Engineer: A single phenylalanine stands out in the site on this target, a hydrogenase expression/formation protein from Desulfobulbaceae. The target sequence is: MRTLILGIGNLLLGDEGVGCRCVAALESRYSLPPEVVCEDGGTSGFELLPLIEDADTLIVIDAVADGRTPGTVILAEDDAVPRTMQQHVSLHQTGFCEVLAAAAVRDRRPGRLLLFGVEPKSLELGMELSPEAAQGMEKALEAVVKSLRDMGHQVQPKQAA

The starting design, a 63-residue minibinder, is: PTNVEKYDEVEETMLGEQQERIDELREAGDHERADALAMKRPMMAVGFRPIRQFLAAEDAAAQ

Backbone model:
Amino acid sequence: MRTLILGIGNLLLGDEGVGCRCVAALESRYSLPPEVVCEDGGTSGFELLPLIEDADTLIVIDAVADGRTPGTVILAEDDAVPRTMQQHVSLHQTGFCEVLAAAAVRDRRPGRLLLFGVEPKSLELGMELSPEAAQGMEKALEAVVKSLRDMGHQVQPKQAA
Amino acid sequence: PTNVEKYDEVEETMLGEQQERIDELREAGDHERADALAMKRPMMAVGFRPIRQFLAAEDAAAQ
């Protein structure tokens, strides 16, 4: 079973980078088995199609602005994933939902979809996450790790250097 | 139906659902979020266009 972990967003727009930062944190802090692949999809659109089509499970991490308390983490599953991403306010433009639709009409959509969305505090120009989004990132990271283990993947913390 | 025809139906459905959300936000008085989401609609249509071209070429090659 192959799992793709995809971070989406723009690292230059504050909390809009939370998905990409979460993926970087996952790779940095955990040893992942070869069937689990992480990808920073921030500027990628259509070129993600082969990666998405090659996955049995797709886990997306993104900033999801829907008026909740900043740092709130939501989970959407399967058909709710594209619906959630299309209906929530975001400053970044990605081709993800468009690419996912292409995979679906080609009968190549992953059989399992998960979205971990983090409510942003600030989308101003900057490389740093707000404290609220950073806390949300930590919650999303823990939830992603739990989901990977629940699927039977061997995910272990890296030893401290 | 061809893959490009199926894709066009997906785009229409997604844009329709997005419009319903915009309408909900306006009825709730949340015009700021409604306006921000409305600005996203033309960007989504632009994102569909190049992928649609790919699917059309792929459909033609399969004949």

How do they meet?

Analyst: All the structures and binding outcomes here come from a prediction model, and none is measured. The binder's first helix lies against target Q86, C97, A101 and V105. Its second runs from the target loop around H88 and V89 to E98, R106 and that phenylalanine, F46. Each candidate is built on the incumbent, the best design so far, and compared with it.

Engineer: Binder I51, in the second helix, rests against target F46, E98 and V99. Is I51→L bad news for binding?

Analyst: No, it is predicted to be neither good nor bad, so the incumbent stays. Leucine keeps those neighbors and adds target A102. It probably just fills a similar space with similar hydrocarbon.

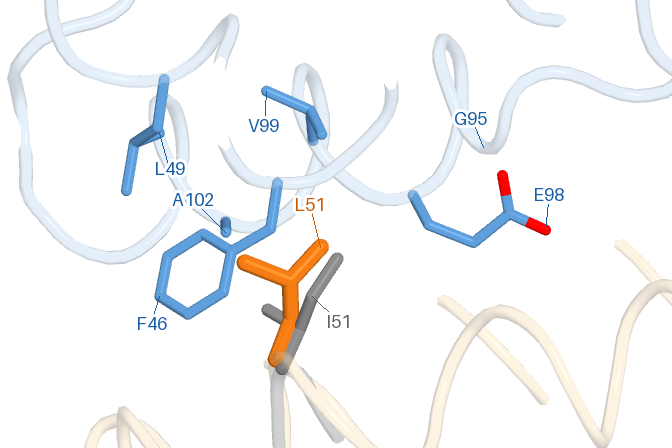
Binder I51→L beside target F46, E98, V99 and A102, with the old side chain gray, the new one orange and the target's residues blue. Only one of the repeated predictions is pictured each time, with dashes for its possible hydrogen bonds; the text counts only contacts that most of the models share.

Engineer: Binder R33, in the same helix, forms a salt bridge with target D66 and a hydrogen bond to its backbone. Would R33→T, together with I51→V, hurt the binder's grip?

Analyst: Yes, the pair is expected to weaken it and is dropped. Threonine loses both links and only grazes target V89. The smaller valine touches target A102 but loses F46. Either substitution could be responsible.

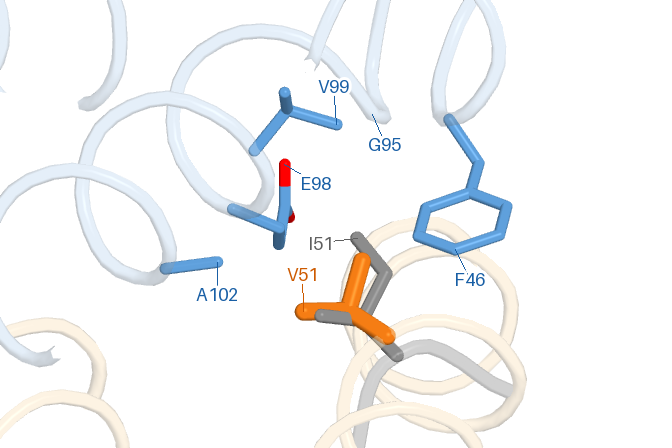
Binder I51→V with target F46, E98, V99 and A102.

Engineer: Binder I51 still lies against target F46, E98 and V99. How would you describe the impact of I51→Y?

Analyst: Positive, by prediction, and this candidate becomes the incumbent. Tyrosine keeps those contacts and adds target A102. Elsewhere, binder F54 meets target L49, and binder E17 hydrogen-bonds to target Q86. Leucine reaches A102 without benefit, so the likelier advantage is a broad aromatic ring filling the space beside F46.

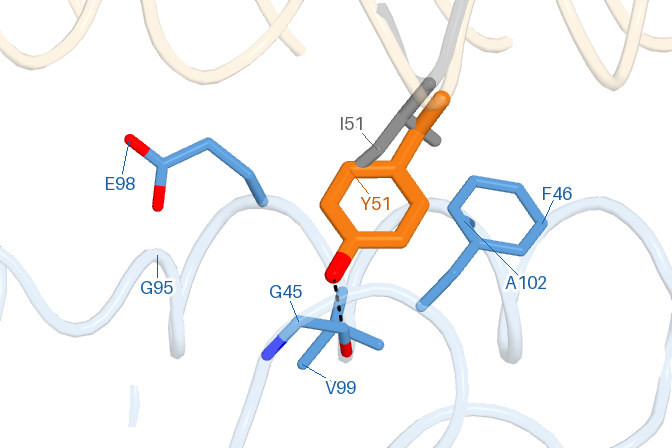
Binder I51→Y among target G45, F46, E98, V99 and A102.

Engineer: Binder G47, a helical turn earlier, hardly reaches target E98. Could G47→T give a tighter hold?

Analyst: No, the modelled hold is looser, and glycine stays. Threonine presses against target E98 and hydrogen-bonds to it, while binder E17 loses its bond to target Q86. Glycine may let the helix sit close to the target, where a branched side chain would crowd it.

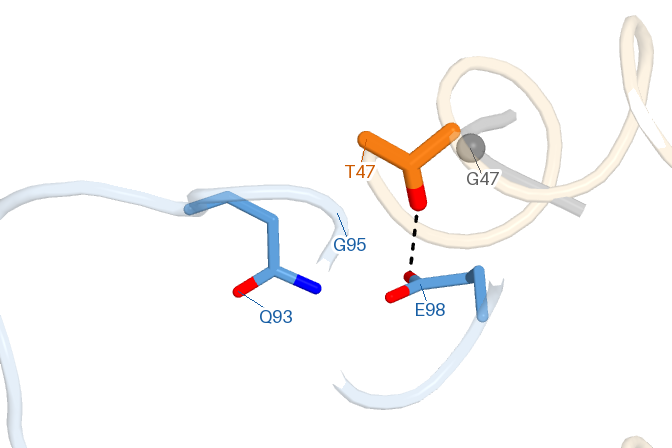
Binder G47→T near target Q93, G95 and E98.

Engineer: Binder K40, in the second helix, hydrogen-bonds to the backbone of target M85 and H88. With K40→Q, does the binder become less sticky?

Analyst: No, it is predicted to be about equally sticky, and lysine is retained. Glutamine touches target S90 and bonds to its backbone instead, while binder M43 loses target Q93. One polar attachment to this stretch seems to replace another.

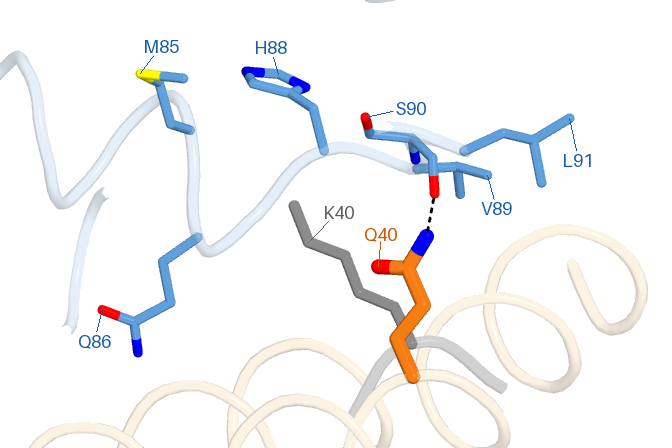
Binder K40→Q beside target M85, H88, V89 and S90.

Engineer: A turn further along, binder M44 nestles against target Q86 and C97. Is M44→Q bad news?

Analyst: Yes, very bad news in the prediction, so methionine stays. Glutamine merely brushes target E98. Binder E17, M43 and L55 also lose contacts, with target Q86, Q93 and V105 respectively. An amide is costly to strip of water, and probably cannot replace a nonpolar side chain that helps seat the whole binder.

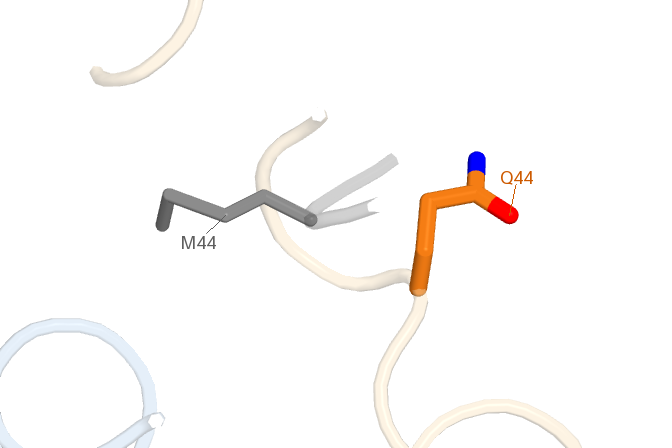
Binder M44→Q, with the old binder laid onto the new pose and no target residue near enough to draw.

Engineer: Binder M14 touches the same target residues, Q86 and C97, from the first helix. Would M14→L hurt the grip?

Analyst: Yes, predicted binding is far weaker, and the candidate is discarded. The model cannot place the binder with confidence, so there are no reliable new contacts to read. Leucine's forked end may fit poorly where a flexible methionine can bend.

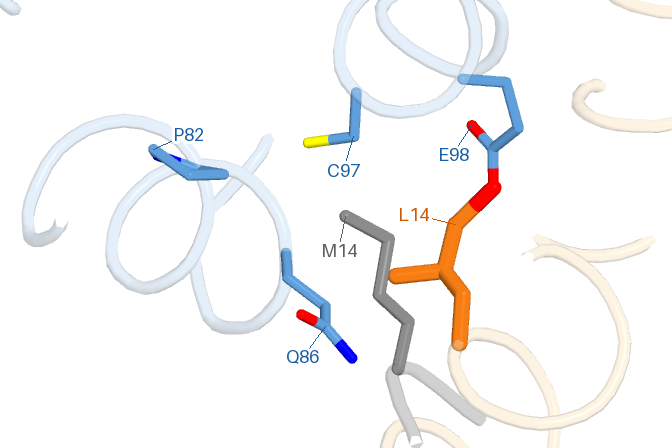
Binder M14→L with target P82, Q86, C97 and E98.

Engineer: Binder Q18, also in the first helix, leans on target Q86 and hydrogen-bonds to its backbone. What is the impact of Q18→R?

Analyst: Strongly negative, as computed, so the incumbent stands. Here too the binder's position becomes uncertain. A long, charged side chain may be hard to accommodate against target Q86, though no dependable structure supports that guess.

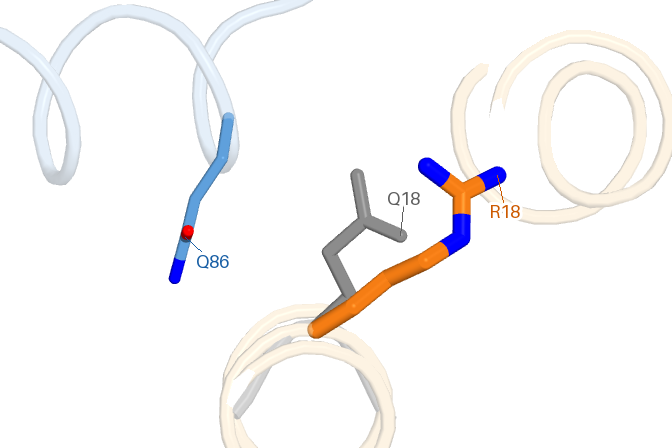
Binder Q18→R near target Q86, with the variant laid onto the earlier design's pose.

Engineer: Binder Q18 therefore keeps its contact and backbone bond with target Q86. Could Q18→M give a tighter hold?

Analyst: Yes, a tighter hold is predicted, making this the incumbent. Methionine gives up the hydrogen bond but still lies against target Q86. Taken with the arginine result, this suggests that an uncharged side chain of roughly glutamine's length matters more than the bond.

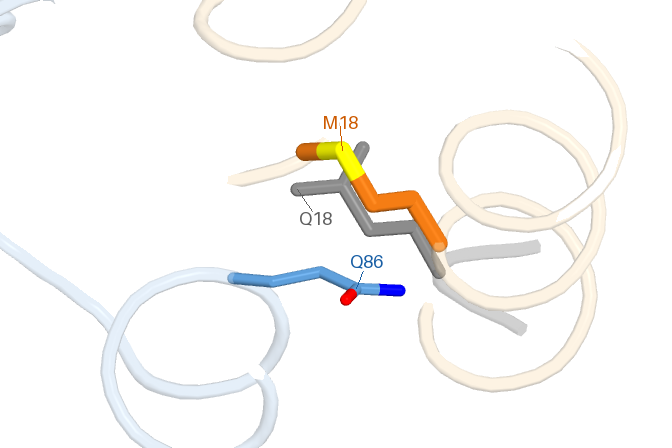
Binder Q18→M against target Q86.

Engineer: Binder N3, early in the first helix, touches target V105. Binder R33 now touches target V89 as well as pairing with D66. With N3→Q and R33→N, does the binder become less sticky?

Analyst: Yes, far less sticky in the model, and neither is kept. The glutamine only skims target V105 and R106. The asparagine loses the salt bridge and scarcely reaches target V89. Two separate parts of the interface loosen together, so the blame cannot be divided.

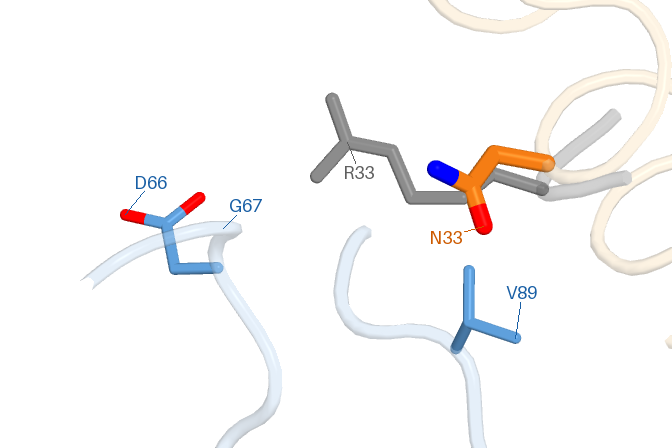
Binder R33→N near target D66, G67 and V89.

Engineer: Binder M14 sits against target Q86 and C97, while binder P42, in the second helix, has no lasting target contact. Is M14→T with P42→E bad news?

Analyst: No, it is predicted good news, and both enter the incumbent. Threonine touches only target Q86, and the glutamate stays clear of the target. Binder P50 now meets target F46, and binder Y51 meets target G45. Binder R33 loses its salt bridge to target D66, so that link appears dispensable here. Compact threonine may fit where leucine does not, or removing a proline may relax the helix. Neither substitution is tested alone.

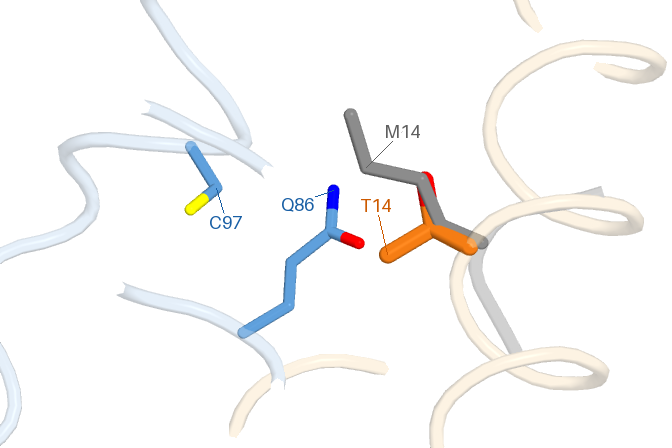
Binder M14→T with target Q86 and C97.

Engineer: In this incumbent, binder G47 still makes only glancing contact with target E98. Would G47→T hurt the grip now?

Analyst: Yes, it is expected to weaken binding again, and glycine remains. Threonine touches target T94 and hydrogen-bonds to target E98. That bond apparently does not repay the cost of a side chain here, perhaps because the space is tight.

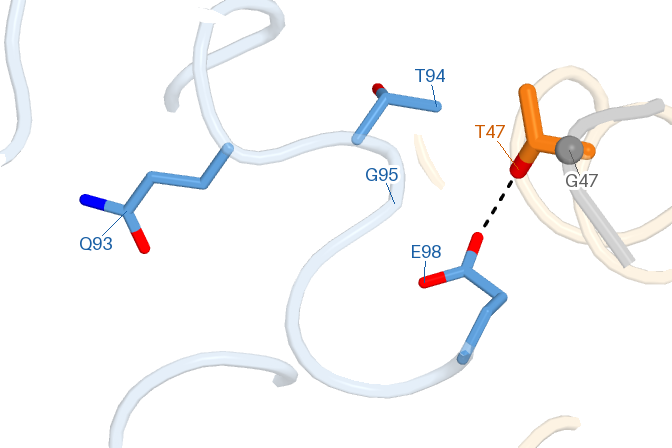
Binder G47→T beside target Q93, T94, G95 and E98.

Engineer: Binder R49, in the second helix, has no consistent partner on the target. How would you describe the impact of R49→E?

Analyst: Most likely negligible, going by the prediction, so arginine stays. Glutamate finds no partner either, which probably explains why reversing the charge matters so little. Binder V10 loses target A101, with no evident cost.

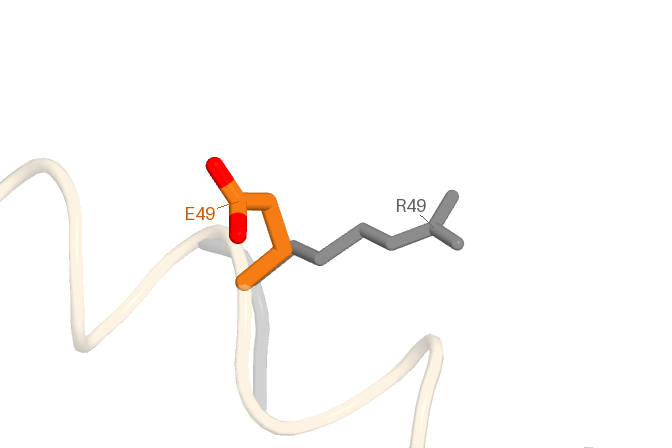
Binder R49→E, with no target residue close enough to draw.

Engineer: Binder E12, in the first helix, has no regular contact with the target. Could E12→R give a tighter hold?

Analyst: No, the computed hold stays similar, and the incumbent is unchanged. Arginine does not engage the target either, so this position probably faces solvent.

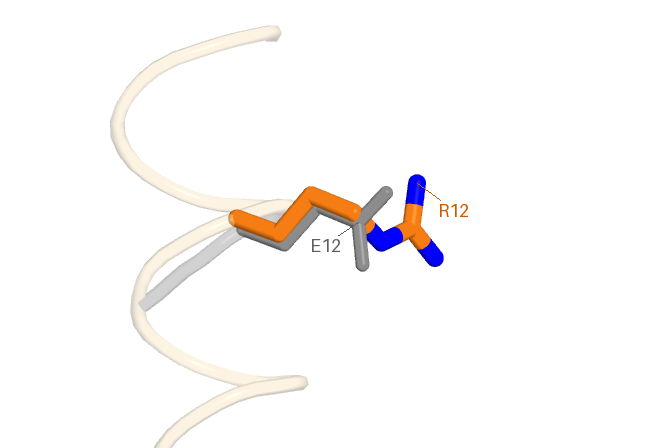
Binder E12→R, with no target residue within drawing range.

Engineer: Binder P50, in the second helix, rests on target F46. With P50→I, does the binder become less sticky?

Analyst: Yes, it is predicted to be less sticky, so proline is kept. Isoleucine still touches target F46, and the contacts do not explain the loss. Proline may shape the backbone in a way that suits its neighbors.

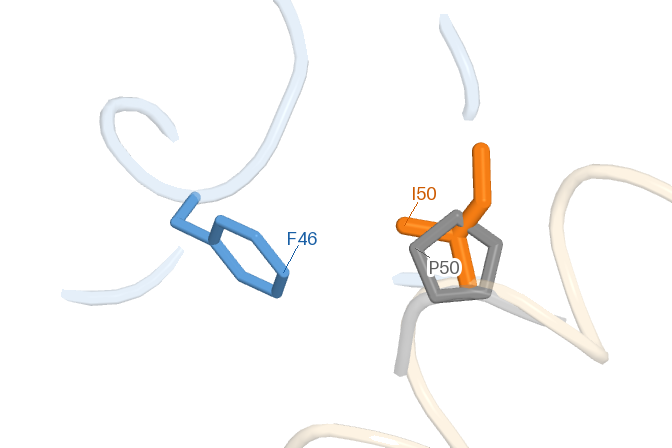
Binder P50→I beside target F46.

Engineer: Binder G47 just grazes target E98. Binder Y51 covers target G45, F46, E98, V99 and A102, and now hydrogen-bonds to the backbone of G45. Is G47→T with Y51→I bad news?

Analyst: Yes, the prediction is for weaker binding, and the pair is dropped. Threonine touches target Q93 and E98, again bonding to E98. Isoleucine loses target G45 and A102, while binder M44 loses target C97 and binder P50 loses target F46. Earlier single substitutions favor both glycine and tyrosine, so each change plausibly contributes.

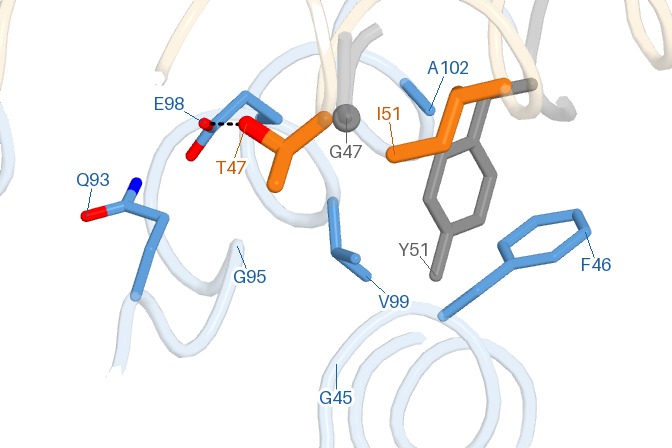
Binder Y51→I and G47→T with target G45, F46, Q93, E98, V99 and A102.

Engineer: Which design is best overall?

Analyst: The one carrying M14→T, Q18→M, P42→E and I51→Y. It is predicted to bind far better than the start, with a confidently modelled interface. Its sequence is: PTNVEKYDEVEETTLGEMQERIDELREAGDHERADALAMKREMMAVGFRPYRQFLAAEDAAAQ

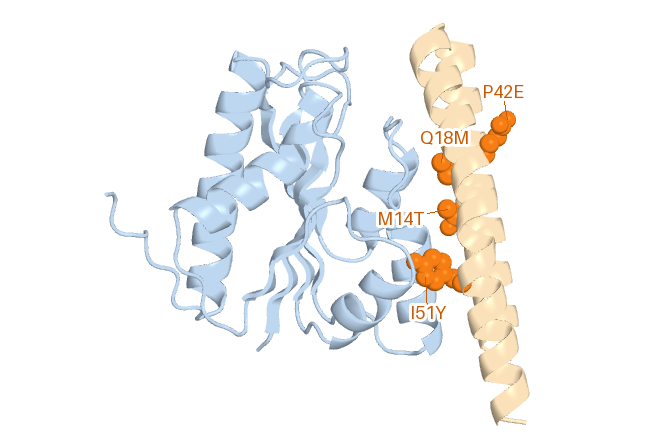
The whole final complex, with the target pale blue, the binder pale orange and the side chains that differ from the start as orange spheres.

Engineer: What does this target want from a binder?

Analyst: The predictions favor ring-shaped side chains around target F46: tyrosine at binder position 51, which also bonds to the target backbone, and proline at 50. Near target Q86 and C97, they favor methionine at binder positions 18 and 44. Threonine at 14 is favored too, though only in company with glutamate at 42. Binder position 47 does better as glycine than as threonine.

Other contacts persist without being tested individually. Binder F54 lies on target F46 and L49, binder F48 on target E98, and binder Y7 and L55 on the target helix bearing V105. Binder E58 pairs with target R106. Among tested positions, binder 40 accepts either lysine or glutamine for backbone bonding, and binder 12 and 49 tolerate charge reversal.

The predictions argue most strongly against binder leucine at 14, arginine at 18, glutamine at 44, and the pairing of glutamine at 3 with asparagine at 33. Overall, they seem to reward a snug fit more than an extra hydrogen bond.